Student: The target is a 4Fe-4S ferredoxin-type domain-containing protein from Clostridia: MVIIDNNYCKGCFLCMHYCPKKIIDKSTNINGKGYAVPYIANPEECSNCKTCELICPELAITVEEGDN

The starting antibody Fv, numbered sequentially along each chain, is: VH: QVQLVQSGAEVKKPGASVKVSCKASGYNLYDYFIHWVRQAPGQGLEWMGTIIIYVDYINYAQKFQGRVSMTRDTSTSTVYMELSSLRYEDTAVYYCAREDGLDFYSSSKPSIIGLSYWGQGTLVTVSS VL: QSVLTQPASVSGSPGQSITISCTGTSSDVGDFYYVSWYQQHPGKAPKLMIYEESNRASGVSSRFSGSKSGNTASLTISGLQAEDEADYYCFSILGRFQQVFGGGTKLTVL

How does it sit?

Tutor: Every structure and binding outcome here is a computational estimate, with nothing measured. VH F33, VH I52 and VL F97 surround target L14. VH Y57 lies against target K10, C12 and P57 and hydrogen-bonds to E58. Target Y18 meets VH E99 and VL Y34, I93 and F97, while VL R96 and F97 form backbone hydrogen bonds with target L54 and I55.

Student: Where does VH N59->V / VL F32->A / VL I93->T stand relative to the starting design?

Tutor: Ahead in predicted binding, so it becomes the parent for further mutations. VH V59 rests on target P57, which asparagine only grazed, and a nonpolar side chain plausibly suits that ring. VL T93 eases away from target Y18 and I55, and VL position 32 has no steady contact either way. No mutation can take sole credit.

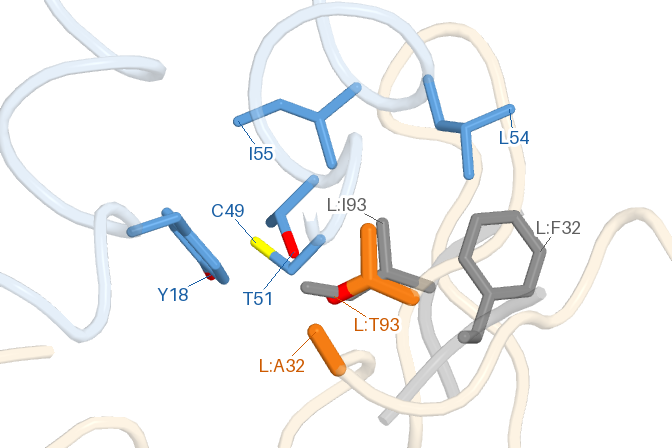
VL I93->T / VL F32->A near target Y18, T51 and I55, with old side chains gray, new ones orange and target residues blue. Dashes in these pictures mark polar contacts in a single prediction; some don't hold up in repeat predictions, and the text doesn't count them.

Student: How does VH V59->N / VH I113->V / VL A32->F compare with the parent?

Tutor: Its predicted affinity falls far short, so the parent stays. VH N59 loosens the contact with target P57, a possible cause. VH position 113 still touches target Y18, and VL F32 finds no steady partner.

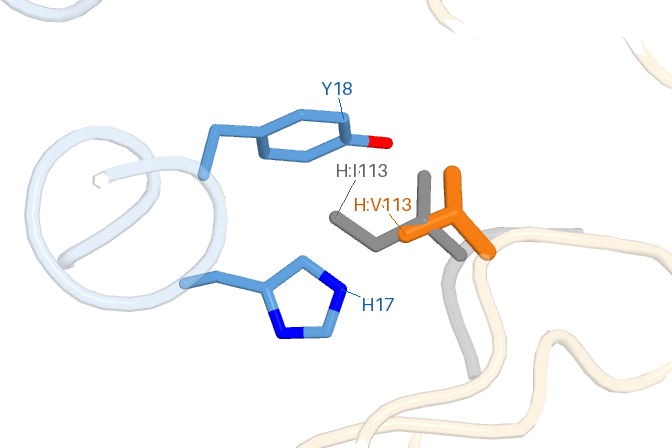
VH I113->V beside target H17 and Y18.

Student: True or false: VH L102->K / VL Y34->I / VL F97->W strengthens binding.

Tutor: False; predicted binding weakens. VH K102 loses leucine's packing against target F13 and H17, and VL I34 lacks a hydroxyl to bond to the target Y18 backbone. VL W97 preserves the old contacts and adds packing on target I55, making the other two likelier causes.

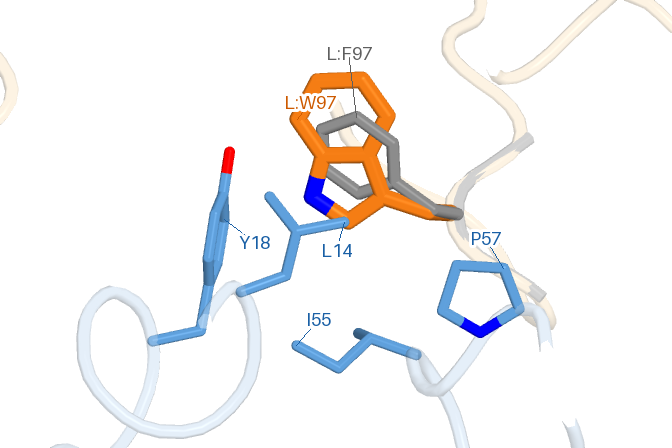
VL F97->W among target L14, Y18 and I55.

Student: How would you describe the impact of VH P110->M / VL A32->P / VL F97->K?

Tutor: Strongly negative, by prediction, and no reliable pose emerges. VH P110 only brushed target K22, and VL A32 had no steady contact. VL F97 lay against target L14 and Y18, where burying a charge is probably costly.

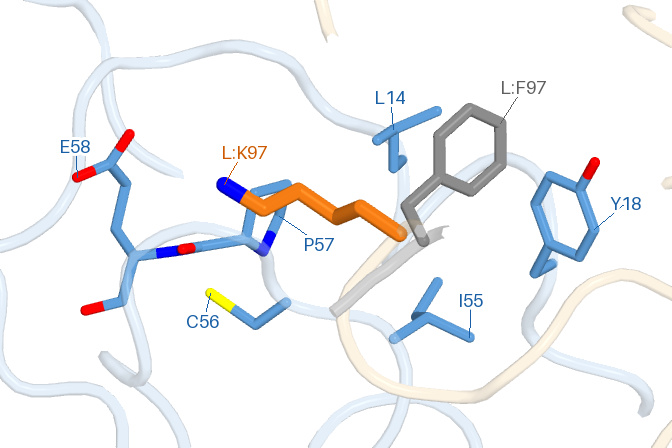
VL F97->K overlaid on the parent's pose, near target L14, Y18 and I55.

Student: Would dropping VH I52->E / VH I113->V / VL Y34->R mean missing a better binder?

Tutor: No; predicted binding declines sharply, with no trustworthy placement. In the parent, VH I52 touches target C12 and L14, while VH I113 and VL Y34 meet target Y18. Charges may suit neither patch.

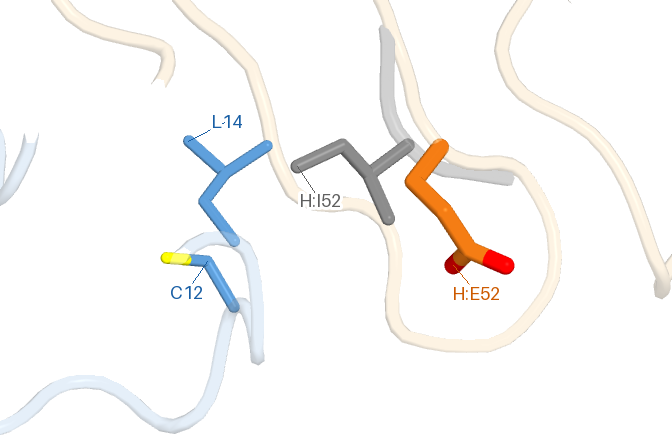
VH I52->E overlaid on the parent's pose, beside target C12 and L14.

Student: Where does VH V55->A / VL D31->R / VL A32->F stand?

Tutor: Ahead in modelled binding, and it becomes the parent. VL R31 reaches target L54, which aspartate did not, perhaps using its long aliphatic stem. VH position 55 still skims target G11 and C12, and VL F32 has no steady contact. Nearby, VH Y54 gains hydrogen bonds to target H17 and the C12 backbone, which may also contribute.

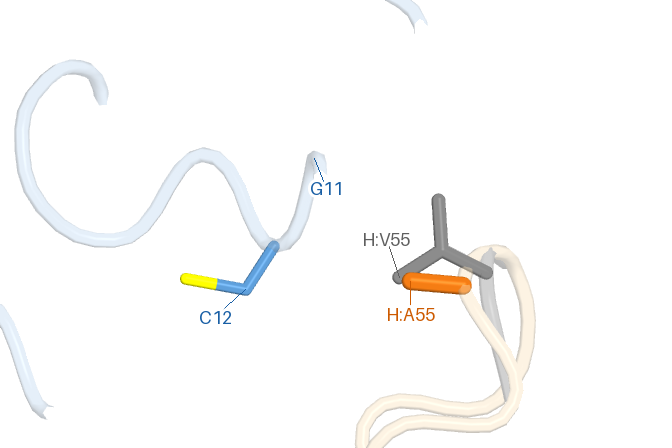
VH V55->A beside target G11 and C12.

Student: How does VH Y57->H / VL Y33->F / VL F97->Q compare with this parent?

Tutor: It falls far short in computed affinity, and the pose shifts. VH H57 loses target K10 and the E58 hydrogen bond. VL Q97 loses target L14, Y18 and the I55 backbone bond. VL F33 picks up target T51, apparently too little to replace two large aromatic rings.

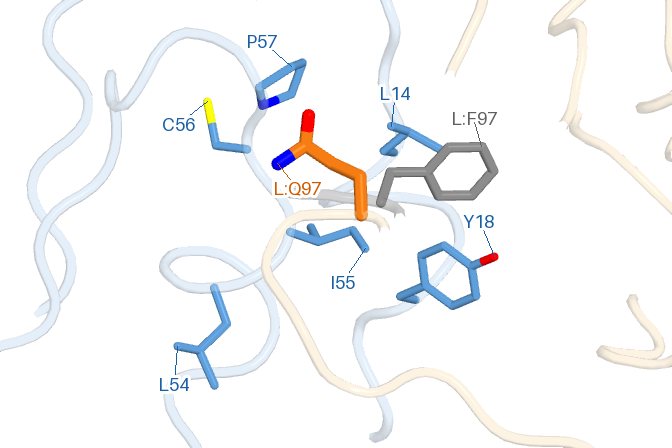
VL F97->Q near target L14, Y18, I55 and P57.

Student: True or false: VH F33->L / VH Y54->I / VL F32->Y strengthens binding.

Tutor: False; binding is expected to weaken. VH F33 covered target L14 and H17, whereas leucine scarcely reaches L14. VH I54 gives up both of tyrosine's hydrogen bonds, and VL Y32 adds only glancing contact with target T51 and L54. The smaller VH side chains probably leave their patch underfilled.

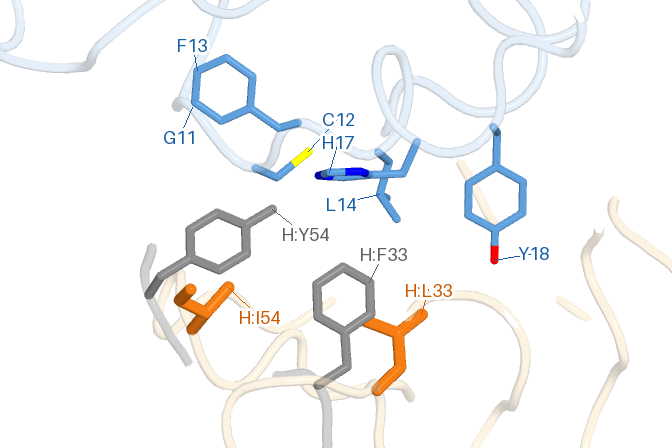
VH Y54->I / VH F33->L near target C12, L14 and H17.

Student: What is the impact of VH Y57->F / VH I112->K / VL R96->Y?

Tutor: Very negative in the prediction, with the pose unresolved. VH F57 lacks the hydroxyl for bonding to target E58, VH K112 puts charge where isoleucine met target Y18, and VL Y96 replaces an arginine lying against target P57 and L59. Their effects cannot be separated.

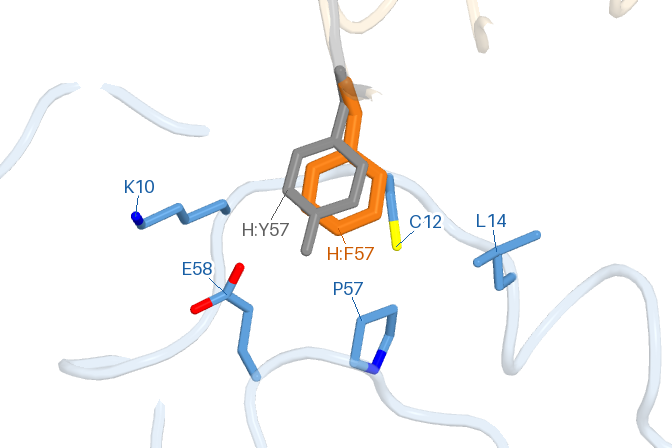
VH Y57->F overlaid on the parent's pose, near target K10, P57 and E58.

Student: I'm tempted to drop VH I52->L / VH Y54->F / VL R31->K. Would I miss a better binder?

Tutor: No; computed binding falls steeply, leaving no dependable pose. These conservative mutations alter the branching beside target L14, remove a hydroxyl near target C12 and H17, and shorten the side chain reaching target L54. Which matters most is unclear.

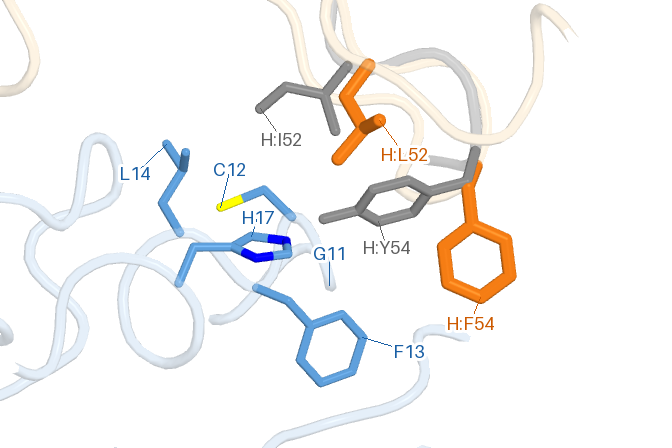
VH Y54->F / VH I52->L overlaid on the parent's pose, near target C12, L14 and H17.

Student: Where does VH F33->S / VH Y54->I / VL Y33->L stand?

Tutor: Far behind in predicted binding, and its placement is uncertain. VL Y33 had no steady contact, so the likelier cost is stripping both VH rings from target C12, L14 and H17.

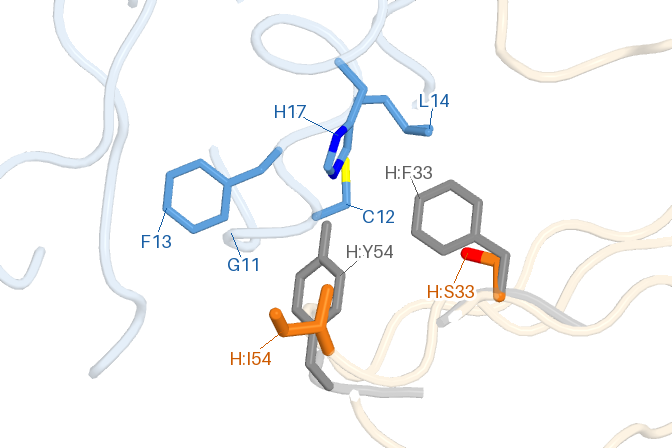
VH Y54->I / VH F33->S overlaid on the parent's pose, near target C12, L14 and H17.

Student: How does VH Y57->S / VL T93->N / VL F97->H compare?

Tutor: Its expected affinity falls far short, without a credible pose. Serine cannot span VH Y57's patch from target K10 to E58, and histidine makes VL F97's site by target L14 more polar. The parent's hydrogen bond from VL T93 to target Y18 may suffer too.

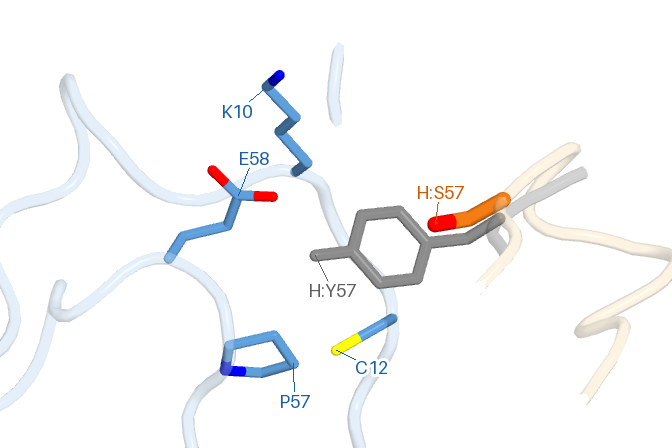
VH Y57->S overlaid on the parent's pose, near target K10, C12, P57 and E58.

Student: True or false: VH Y54->F / VH P110->Y / VL Y33->W strengthens binding.

Tutor: False; predicted binding is essentially unchanged, and the parent stays. VL W33 newly engages target Y18, T51, L54 and I55. VH F54 trades its hydrogen bonds for packing on target F13, and VH Y110 trades target H17 for a backbone hydrogen bond with K22. Gains and losses may cancel.

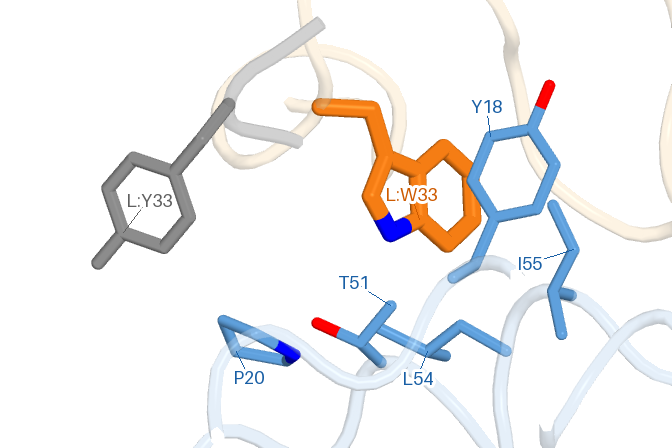
VL Y33->W near target Y18, T51, L54 and I55.

Student: How would you describe the impact of VH K109->Q / VH P110->N / VL G95->P?

Tutor: Negligible, the prediction suggests, so it isn't carried forward. VH Q109 loses the salt bridge to target D25, and VH N110 leaves target H17. VL P95 settles against target L54, and VH S106 and S108 gain hydrogen bonds, possibly compensating.

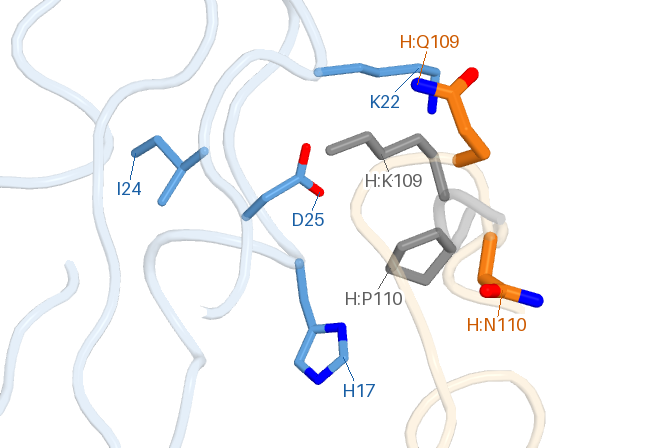
VH K109->Q / VH P110->N near target H17, K22 and D25.

Student: Would dropping VL Y33->P / VL G95->I / VL R96->L mean missing a better binder?

Tutor: Yes; it is predicted to bind better and becomes the parent. VL I95 presses against target L54, which glycine hardly reached, a plausible hydrophobic gain. VL L96 gives up target P57 and L59 but keeps the backbone bond to L54. VL position 33 still has no steady contact.

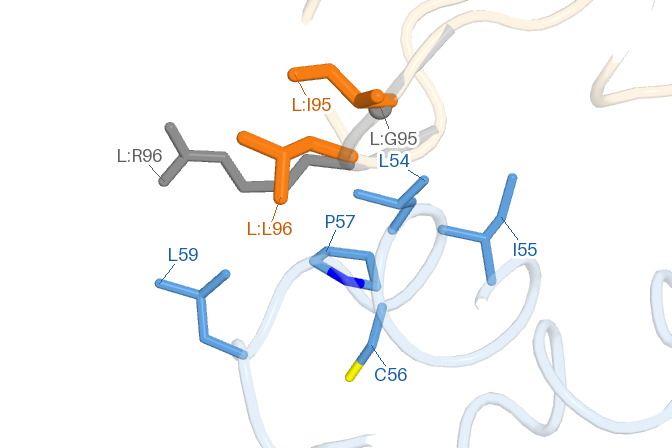
VL R96->L / VL G95->I near target L54, P57 and L59.

Student: Where does VH Y57->W / VH V59->R / VH L102->Q stand against this parent?

Tutor: Far behind in modelled binding. VH W57 keeps the target E58 bond but trades K10 for L14, VH R59 still touches target P57, and VH Q102 loses target H17. Added bulk and polarity may hurt, though the contacts don't fully explain so large a drop.

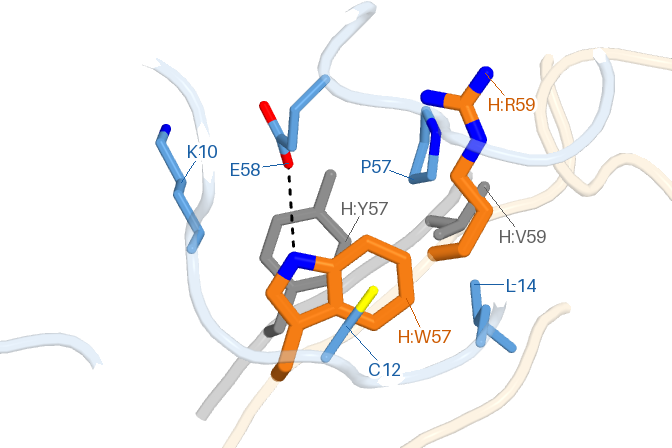
VH Y57->W / VH V59->R near target K10, L14, P57 and E58.

Student: How does VH S107->K / VL Y34->V / VL T93->A compare?

Tutor: It falls short in predicted affinity. VH position 107 has no steady contact before or after. Both VL mutations remove hydroxyls that bonded to target Y18, and a new bond from VH E99 to that residue apparently doesn't make up for them.

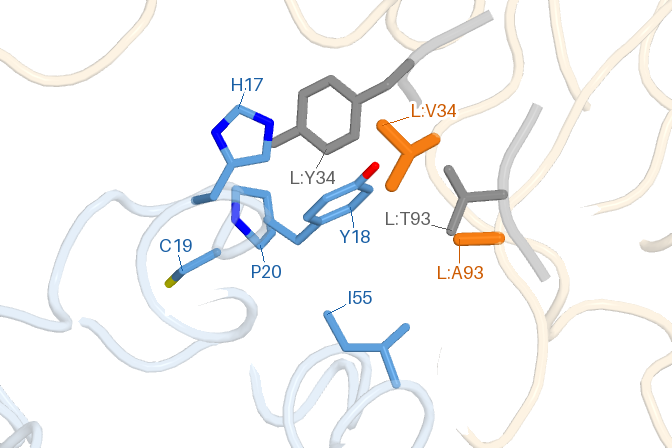
VL Y34->V / VL T93->A near target Y18 and I55.

Student: Which design comes out best overall?

Tutor: The one carrying VH V55->A / VH N59->V / VL D31->R / VL Y33->P / VL I93->T / VL G95->I / VL R96->L. It has a confidently modelled interface and is predicted to bind far better than the start: VH: QVQLVQSGAEVKKPGASVKVSCKASGYNLYDYFIHWVRQAPGQGLEWMGTIIIYADYIVYAQKFQGRVSMTRDTSTSTVYMELSSLRYEDTAVYYCAREDGLDFYSSSKPSIIGLSYWGQGTLVTVSS VL: QSVLTQPASVSGSPGQSITISCTGTSSDVGRFPYVSWYQQHPGKAPKLMIYEESNRASGVSSRFSGSKSGNTASLTISGLQAEDEADYYCFSTLILFQQVFGGGTKLTVL

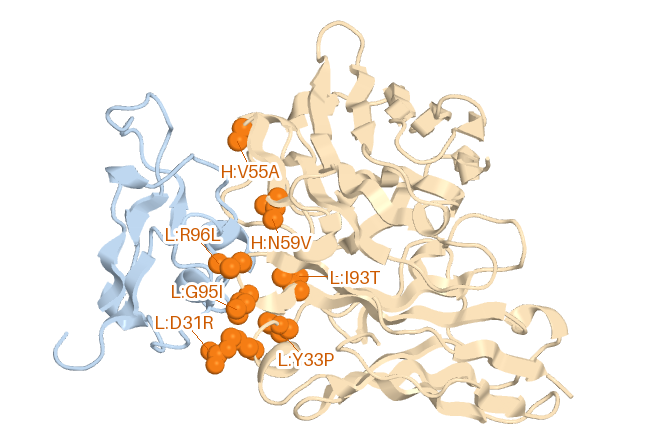
The final complex, with the target pale blue, the binder pale orange and side chains that differ from the start as orange spheres.

Student: So what does this target want from a binder?

Tutor: The predictions favor nonpolar cover for target L14 from VH F33, VH I52 and VL F97, and for target H17 from VH L102. Around that core they favor hydroxyls: VH Y57 for target E58, VH Y54 for the target C12 backbone, and VL Y34 and T93 for target Y18. They also favor valine at VH 59 against target P57 and side chains at VL 31 and 95 that reach target L54, with the backbone bonds of VL 96 and 97 intact.

They disfavor charged or polar replacements around target L14, shrinking VH F33, and replacing VH Y57, VL Y34 or VL F97, while VL 33 and VH 109 look more forgiving. Because the mutations come in groups, each preference remains an inference.